# Substitutions in a nanobody against an HPt domain-containing protein

The starting design is a 115-residue nanobody modelled against the helical surface of an HPt domain-containing protein from Pseudoduganella rivuli.

Target: MRWNSVAACRMAWCFSPNLSISMKCAAMCAPAAPRPCASACATPPRFPSMAYRHIDPSKLLATVGGDVAGYRQLAGIYLATTPAIHEQLQQALAGGDCQRTARACHTLKTSVLLVGASEFGDMLQALERFAQHDEQAVLPLARAEVARLFSLVEEEVRQSLSD

Starting binder: QVQLQESGGGLVQAGGSLRLSCAVSGIDFEFARLYWYRQAPGKQRELVAIIPGDWLRLYADSAKGRFTISRDNTKNTVYLQMDNLKPEDTAVYYCNAKRGRASYWGQGTQVTVSS

Backbone model:
Amino acid sequence: MRWNSVAACRMAWCFSPNLSISMKCAAMCAPAAPRPCASACATPPRFPSMAYRHIDPSKLLATVGGDVAGYRQLAGIYLATTPAIHEQLQQALAGGDCQRTARACHTLKTSVLLVGASEFGDMLQALERFAQHDEQAVLPLARAEVARLFSLVEEEVRQSLSD
Amino acid sequence: QVQLQESGGGLVQAGGSLRLSCAVSGIDFEFARLYWYRQAPGKQRELVAIIPGDWLRLYADSAKGRFTISRDNTKNTVYLQMDNLKPEDTAVYYCNAKRGRASYWGQGTQVTVSS
């Protein structure tokens, strides 16, 4: 996706010797840094942390440079595209199909990490590794936990679009 | 030489608890994936629980809510805490450790749950 390519380029610039300080300063000014909250001018966080246990909307917002419309577009694409990938993953898990599991995990992991769903991303990475090691018997055991995490992440992405 | 030694099995009344242990030597334990399997008489061996590291634990439906897998990397030991045991849990329980594509099995420990 074009935004994902731009985010990768931005992260590469953070490690450039010629630009590392200026990119680091911009990242250090991100809303995630500690803030004086006693000021009457303090703006509440756009995405209150207690409302989001399974995603980090601030991560996607930072990826699009604070552009709320860009955030909403990418979150909408997440919601439109991931259910089909999740269904493919569930079929592969049920059948113990290591090759299909590895592909679906890899694809879904990219989207899941973009919305900051690190727990679900870690689960998908673990499943991808089980599939790569040809561990067919493990795959069906993961179906319920994958479904649970997918549903929780999906719910919170929808919630972030209402905020 | 890789060795897996199960212990903690035995006879227990329904509703009781047992804690199985599996001491593992001869491999790099902290990077091993650790499994508990069981095999009841006349049935195929089935996967009960897996702990690939310290953070992910997966359970068969028959074990969820009653069994807990854990590992102690300082003792090179994997555990299976079995609570609220039922007669259908009667089986030989096997420890399995995998590192890369290599797979190593213990000799098994008998768990018998009387009604």
């Amino acid at each position: 996706m074009r935004w994902n390519s731009v985010a990768a380029c931005r992260m590469a610039w953070c490690f450039s010797p010629n630009l590392s300080i200026s990119m680091k300063c911009a990242a250090m000014c991100a809303p995630a840094a500690p803030r004086p909250c006693a000021s009457a001018c303090a703006t509440p966080p756009r995405f209150p942390s207690m409302a989001y246990r399974h995603i980090d909307p601030s991560k996607l917002l930072a990826t699009v440079g604070g552009d709320v419309a860009g955030y909403r577009q990418l979150a909408g694409i997440y919601l439109a595209t991931t259910p089909a990938i999740h269904e493919q993953l569930q079929q592969a898990l049920a059948g113990g199909d290591c090759q299909r599991t590895a592909r679906a995990c890899h694809t879904l992991k990219t989207s899941v990490l973009l919305v900051g769903a690190s727990e679900f991303g870690d689960m998908l990475q673990a499943l991808e590794r089980f599939a790569q090691h040809d561990e067919q018997a493990v795959l069906p055991l993961a179906r319920a936990e994958v479904a649970r995490l997918f549903s929780l992440v999906e719910e919170e992405v929808r919630q972030s679009l209402s905020d | 030489q890789v060795q897996l030694q199960e212990s903690g099995g035995g006879l227990v009344q329904a509703g009781g608890s047992l804690r199985l242990s599996c001491a593992v030597s001869g491999i790099d334990f902290e990077f091993a994936r650790l499994y508990w399997y069981r095999q009841a008489p006349g049935k195929q061996r089935e996967l009960v629980a897996i702990i690939p590291g310290d953070w992910l634990r997966l359970y068969a439906d028959s074990a969820k809510g009653r069994f807990t897998i854990s590992r102690d990397n300082t003792k090179n030991t994997v555990y299976l805490q079995m609570d609220n045991l039922k007669p259908e849990d009667t089986a030989v329980y096997y420890c399995n450790a995998k590192r890369g594509r290599a797979s190593y099995w213990g000799q098994g420990t008998q768990v018998t749950v009387s009604s």

Residues are numbered sequentially along each chain, not by an antibody scheme. All structures and outcomes here are model predictions, untested by experiment.

The binder's R33 and Y35 in CDR1 and K98 in CDR3 converge on the target's loop residue E135. R33 and K98 form salt bridges with it, while Y35 hydrogen-bonds to it and packs against it. The target's F130 meets the binder's R33, I50 and P52, and its V138 meets I50 and framework residue L47, which also touches target L141. In CDR2, W55, L56 and L58 rest on the target's D122, M123 and A142, respectively.

## R101F

Problem: In which direction does R101F, in CDR3, shift affinity for the target?

Solution: Upward; predicted affinity rises. Arginine only grazes the target's Q132 and D134, whereas phenylalanine packs on its H133. An aromatic ring probably suits the flat histidine better than a flexible, charged chain does. The substitution is carried forward.

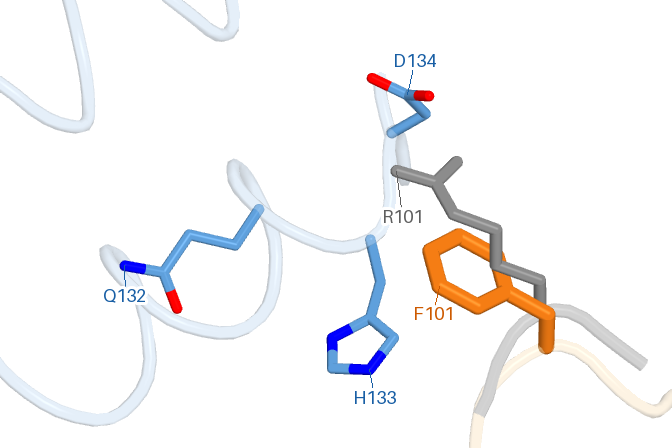
R101F near Q132, H133 and D134, with the old side chain gray, the new one orange and target residues blue. In every panel, a dashed line is a polar contact in that particular model; the description keeps to bonds found in a majority of the models.

## Y35S

Problem: True or false: Y35S, in CDR1, would boost affinity.

Solution: False; predicted affinity goes down. Tyrosine's hydrogen bond and packing with the target's E135 vanish, and the binder adopts a different pose. Serine retains a hydroxyl but seems too short to make any lasting contact. Y35 stays.

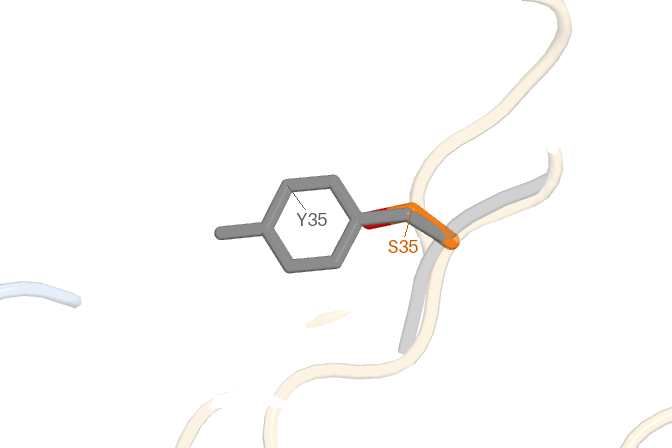
Y35S, with the earlier binder overlaid on the variant's pose and no target residue near enough to draw.

## P52L

Problem: Does P52L, in CDR2, undermine the best design so far?

Solution: Yes, predicted binding suffers badly. Proline rests on the target's F130, but with leucine the binder cannot be placed reliably. Leucine's branched shape may fit poorly here, though the contacts cannot confirm that. The variant is dropped.

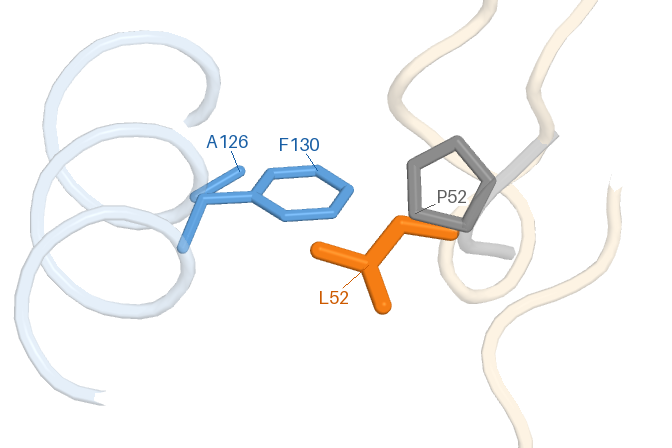
P52L beside the target's A126 and F130.

## G100N

Problem: How would binding shift if the binder took on G100N in CDR3?

Solution: It would likely weaken. Asparagine, like glycine, only brushes the target's H133, and the binder's Y35 stops packing on E135. The added bulk may disturb the loop without gaining a useful contact. G100 remains.

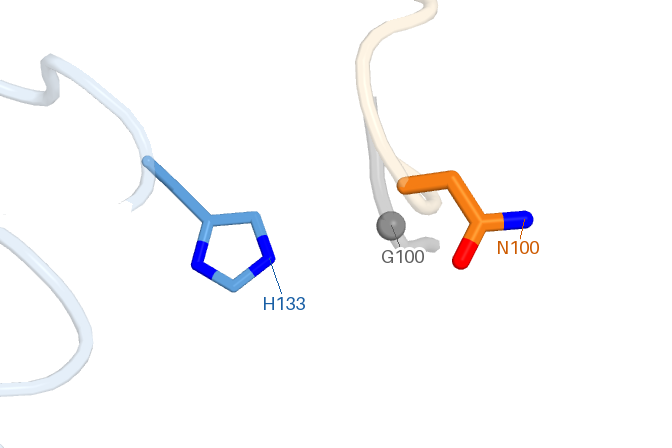
G100N beside the target's H133.

## K98H

Problem: Does the K98H variant, in CDR3, enhance binding?

Solution: No, it greatly reduces predicted binding. Lysine forms a salt bridge with the target's E135, while the histidine variant has no dependable pose. Shorter and mostly uncharged, histidine probably cannot replace that pairing. K98 is retained.

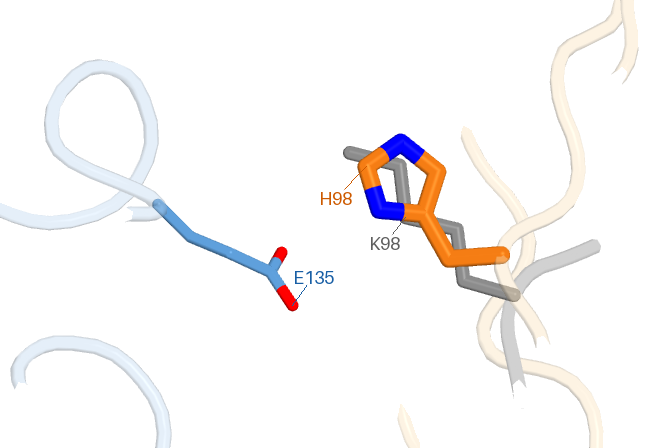
K98H beside the target's E135.

## R33S

Problem: Is the R33S variant, in CDR1, better, worse or the same as the best design so far?

Solution: Far worse, by prediction. Arginine packs on the target's F130 and pairs with its E135; with serine, no reliable binding arrangement emerges. The substitution removes both charge and packing surface, so it cannot show which matters. It is discarded.

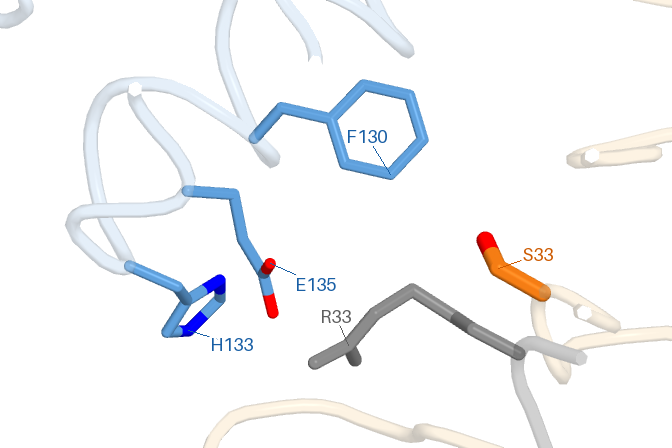
R33S near the target's F130, H133 and E135.

## G100Q

Problem: Which way does G100Q, in CDR3, move affinity?

Solution: Downward; affinity likely drops. Glutamine makes no more than glycine's glancing contact with the target's H133. The contacts do not explain the decline, but both amide side chains fare poorly here. Glycine stays.

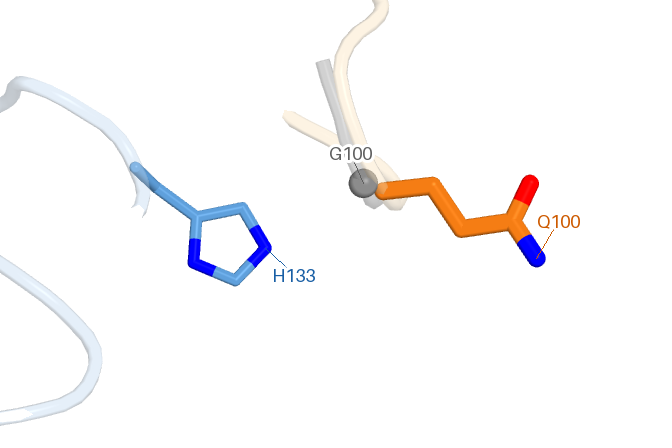
G100Q beside the target's H133.

## R33K

Problem: True or false: R33K, in CDR1, would raise affinity.

Solution: False; predicted affinity stays about level. Lysine preserves both the packing on the target's F130 and the salt bridge with E135, presumably because it too is long and positively charged. The best design so far keeps R33.

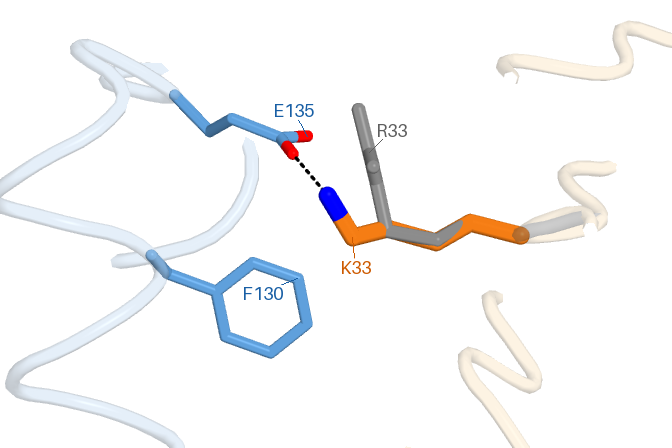
R33K near the target's F130 and E135, with the earlier binder overlaid on the variant's pose.

## I50L

Problem: Does I50L, in CDR2, undermine what the best design so far does well?

Solution: No, it builds on it, improving predicted binding. Both side chains pack on the target's F130 and V138, so the contacts alone do not explain the gain. Leucine branches farther from the backbone and may fit this hydrophobic patch more comfortably. L50 joins F101 in the design.

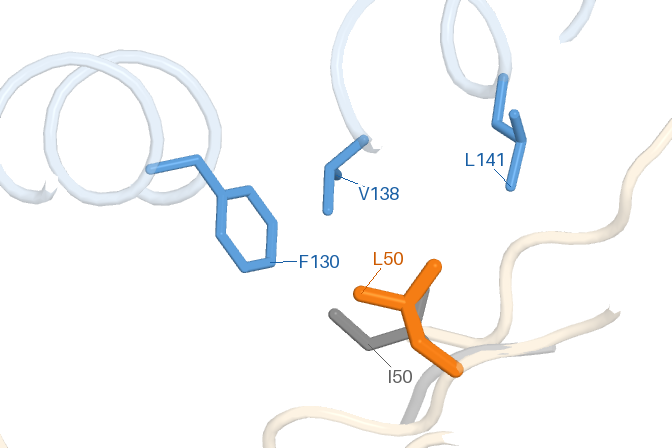
I50L near the target's F130, V138 and L141.

## Y59K

Problem: How would binding respond to Y59K in CDR2?

Solution: It is predicted to weaken sharply. Tyrosine only skims the target's L141, yet with lysine the pose changes and this position makes no stable contact. Losing so faint a contact hardly explains the drop; the ring may instead support the binder's own structure. Y59 is kept.

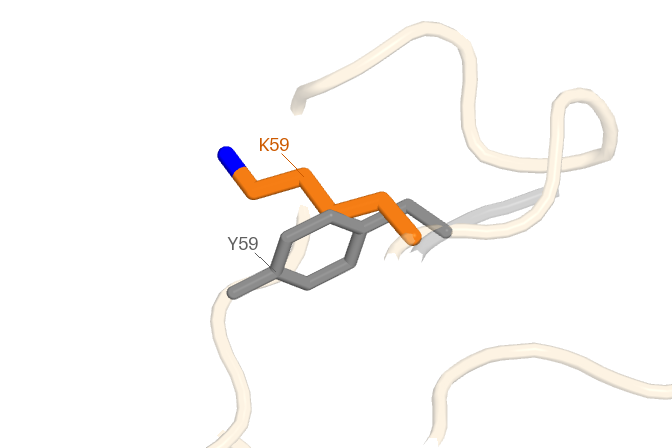
Y59K, with the earlier binder overlaid on the variant's pose and no target residue near enough to draw.

## P52H

Problem: Does the P52H variant, in CDR2, enhance binding?

Solution: Yes, it enhances predicted binding. Histidine packs on the target's F130, as proline does. The binder's W55 also gains packing on A126, and R33's packing on F130, seen at the start, reappears. Rings may suit this spot better than leucine, although leucine was tried before I50L. H52 is carried forward.

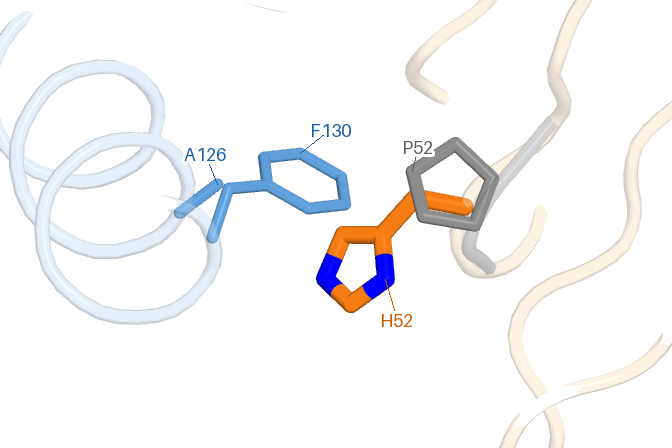
P52H beside the target's A126 and F130.

## R33T

Problem: Is the R33T variant, in CDR1, better, worse or the same as the best design so far?

Solution: Better, in the model. Threonine still packs on the target's F130 but gives up the salt bridge with E135. The binder also loses Y35's packing on E135 and L50's on F130, so the contacts do not account for the improvement.

Arginine, lysine and threonine all reach F130, suggesting that packing matters more than charge here. Threonine's methyl group may supply what serine lacks, but serine was tried before L50 and H52 arrived. T33 is adopted.

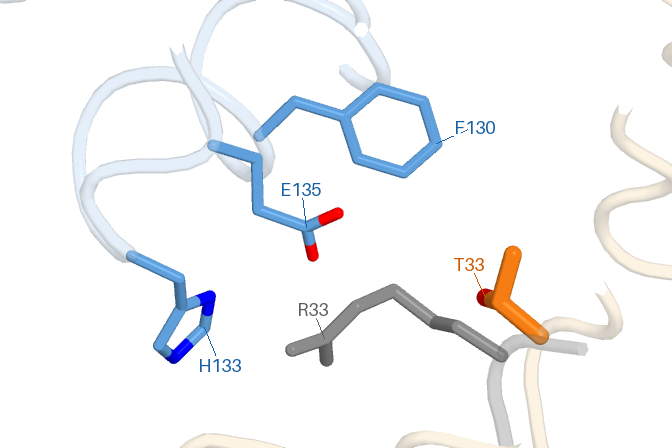
R33T near the target's F130, H133 and E135.

## F101Y

Problem: In which direction does F101Y, in CDR3, shift affinity?

Solution: Neither; affinity is likely about unchanged. Both rings pack on the target's H133, and the added hydroxyl appears to bring little. F101 remains.

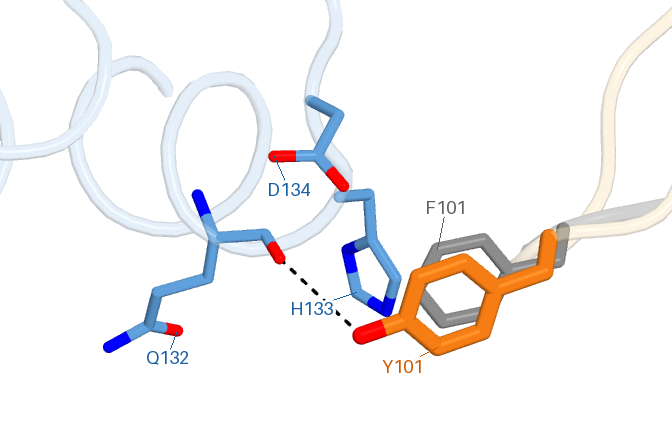
F101Y near the target's Q132, H133 and D134.

## G100A

Problem: True or false: G100A, in CDR3, would boost affinity.

Solution: False; computed affinity holds roughly steady. Alanine just grazes the target's H133, as glycine does. The loop seems to tolerate a methyl group better than the larger amides. G100 stays.

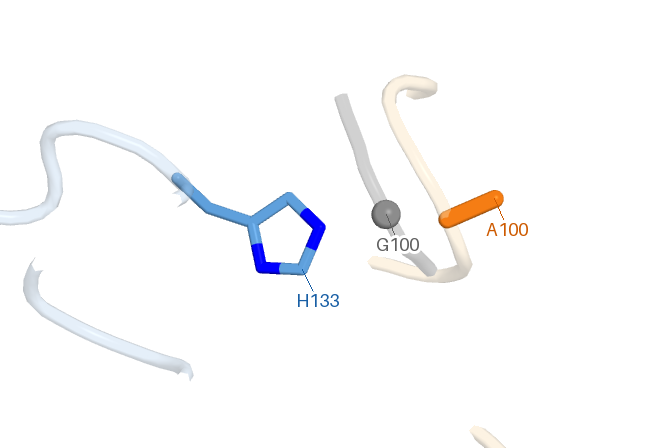
G100A beside the target's H133.

## K98Y

Problem: Does K98Y, in CDR3, undermine the best design so far?

Solution: Yes, severely, according to the prediction. Tyrosine cannot form lysine's salt bridge with the target's E135, and the model finds no trustworthy pose. Together with K98H, this suggests a need for a long, positively charged side chain. Lysine is retained.

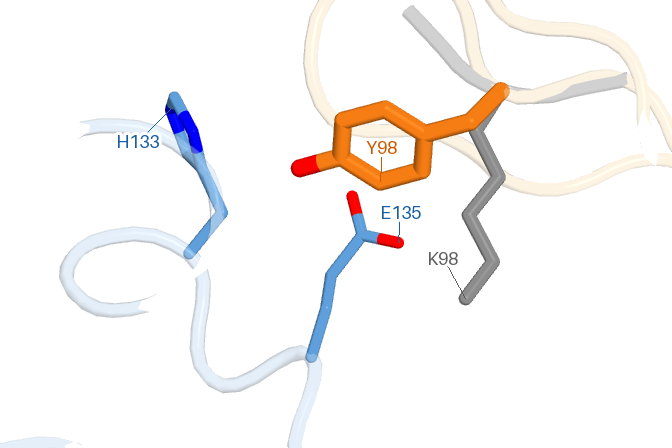
K98Y near the target's H133 and E135, with the variant overlaid on the earlier design's pose.

## Y35A

Problem: How would binding shift with Y35A in CDR1?

Solution: It would likely weaken. Alanine loses tyrosine's hydrogen bond to the target's E135 and has no lasting contact of its own. The binder's K98 also slips from a salt bridge with E135 to simple packing, so tyrosine may help align that pair. Y35 is kept.

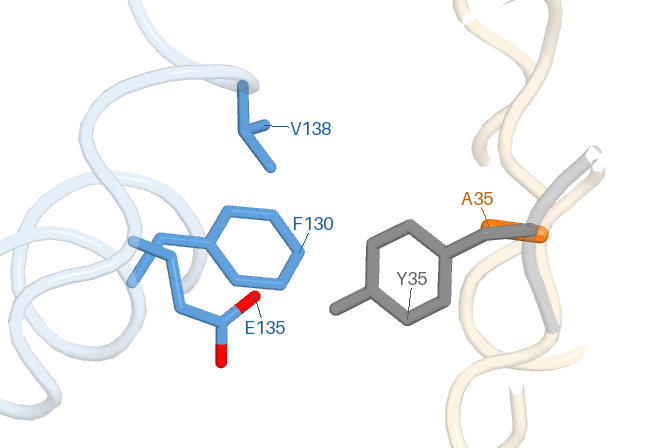
Y35A near the target's F130, E135 and V138.

## L50F

Problem: Does the L50F variant, in CDR2, enhance binding?

Solution: No, predicted binding falls steeply. Leucine now packs only on the target's V138, whereas phenylalanine also reaches F130 and L141. The binder's Y35 gains packing on V138, but T33 loses its contact with F130. The larger ring may crowd its neighbours, so touching more need not mean fitting better. L50 stays.

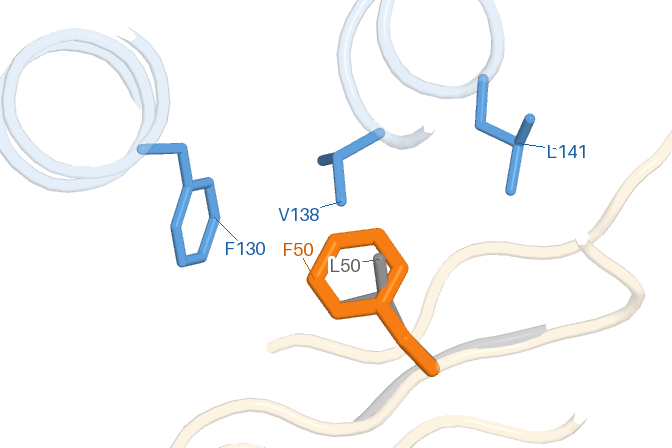
L50F near the target's F130, V138 and L141.

## The final design

The best design overall carries R33T, I50L, P52H and R101F. It is predicted to bind far better than the starting design, with a confidently modelled interface.

Final binder: QVQLQESGGGLVQAGGSLRLSCAVSGIDFEFATLYWYRQAPGKQRELVALIHGDWLRLYADSAKGRFTISRDNTKNTVYLQMDNLKPEDTAVYYCNAKRGFASYWGQGTQVTVSS

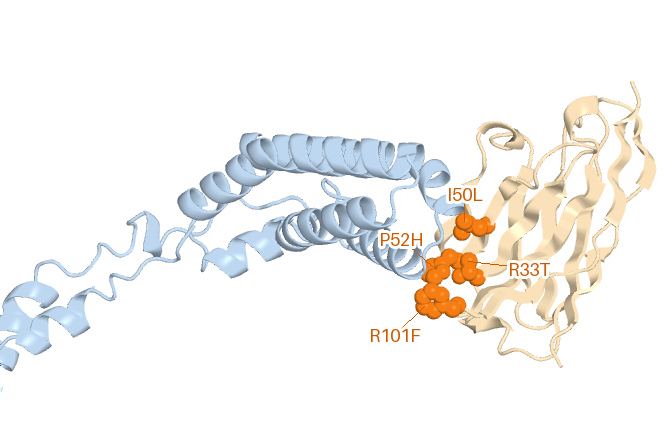
The final complex, with the target pale blue, the binder pale orange and side chains that differ from the start as orange spheres.

## What this target wants from a binder

The predictions favor a polar anchor on the target's E135, with lysine at binder position 98 for the salt bridge and tyrosine at 35 for the hydrogen bond. They also favor well-fitted packing nearby: threonine at 33 and histidine at 52 against the target's F130, leucine at 50 against V138, and phenylalanine or tyrosine at 101 against H133.

The binder's L47, W55, L56 and L58 extend the packing across the target's helical surface, including M123, A126, L141 and A142. These positions were never varied, so their preferences are unknown.

The predictions favor keeping binder position 100 as small as glycine or alanine and retaining tyrosine at 59. They argue against serine at 33, small residues at 35, phenylalanine at 50, leucine at 52, amides at 100, and histidine or tyrosine at 98.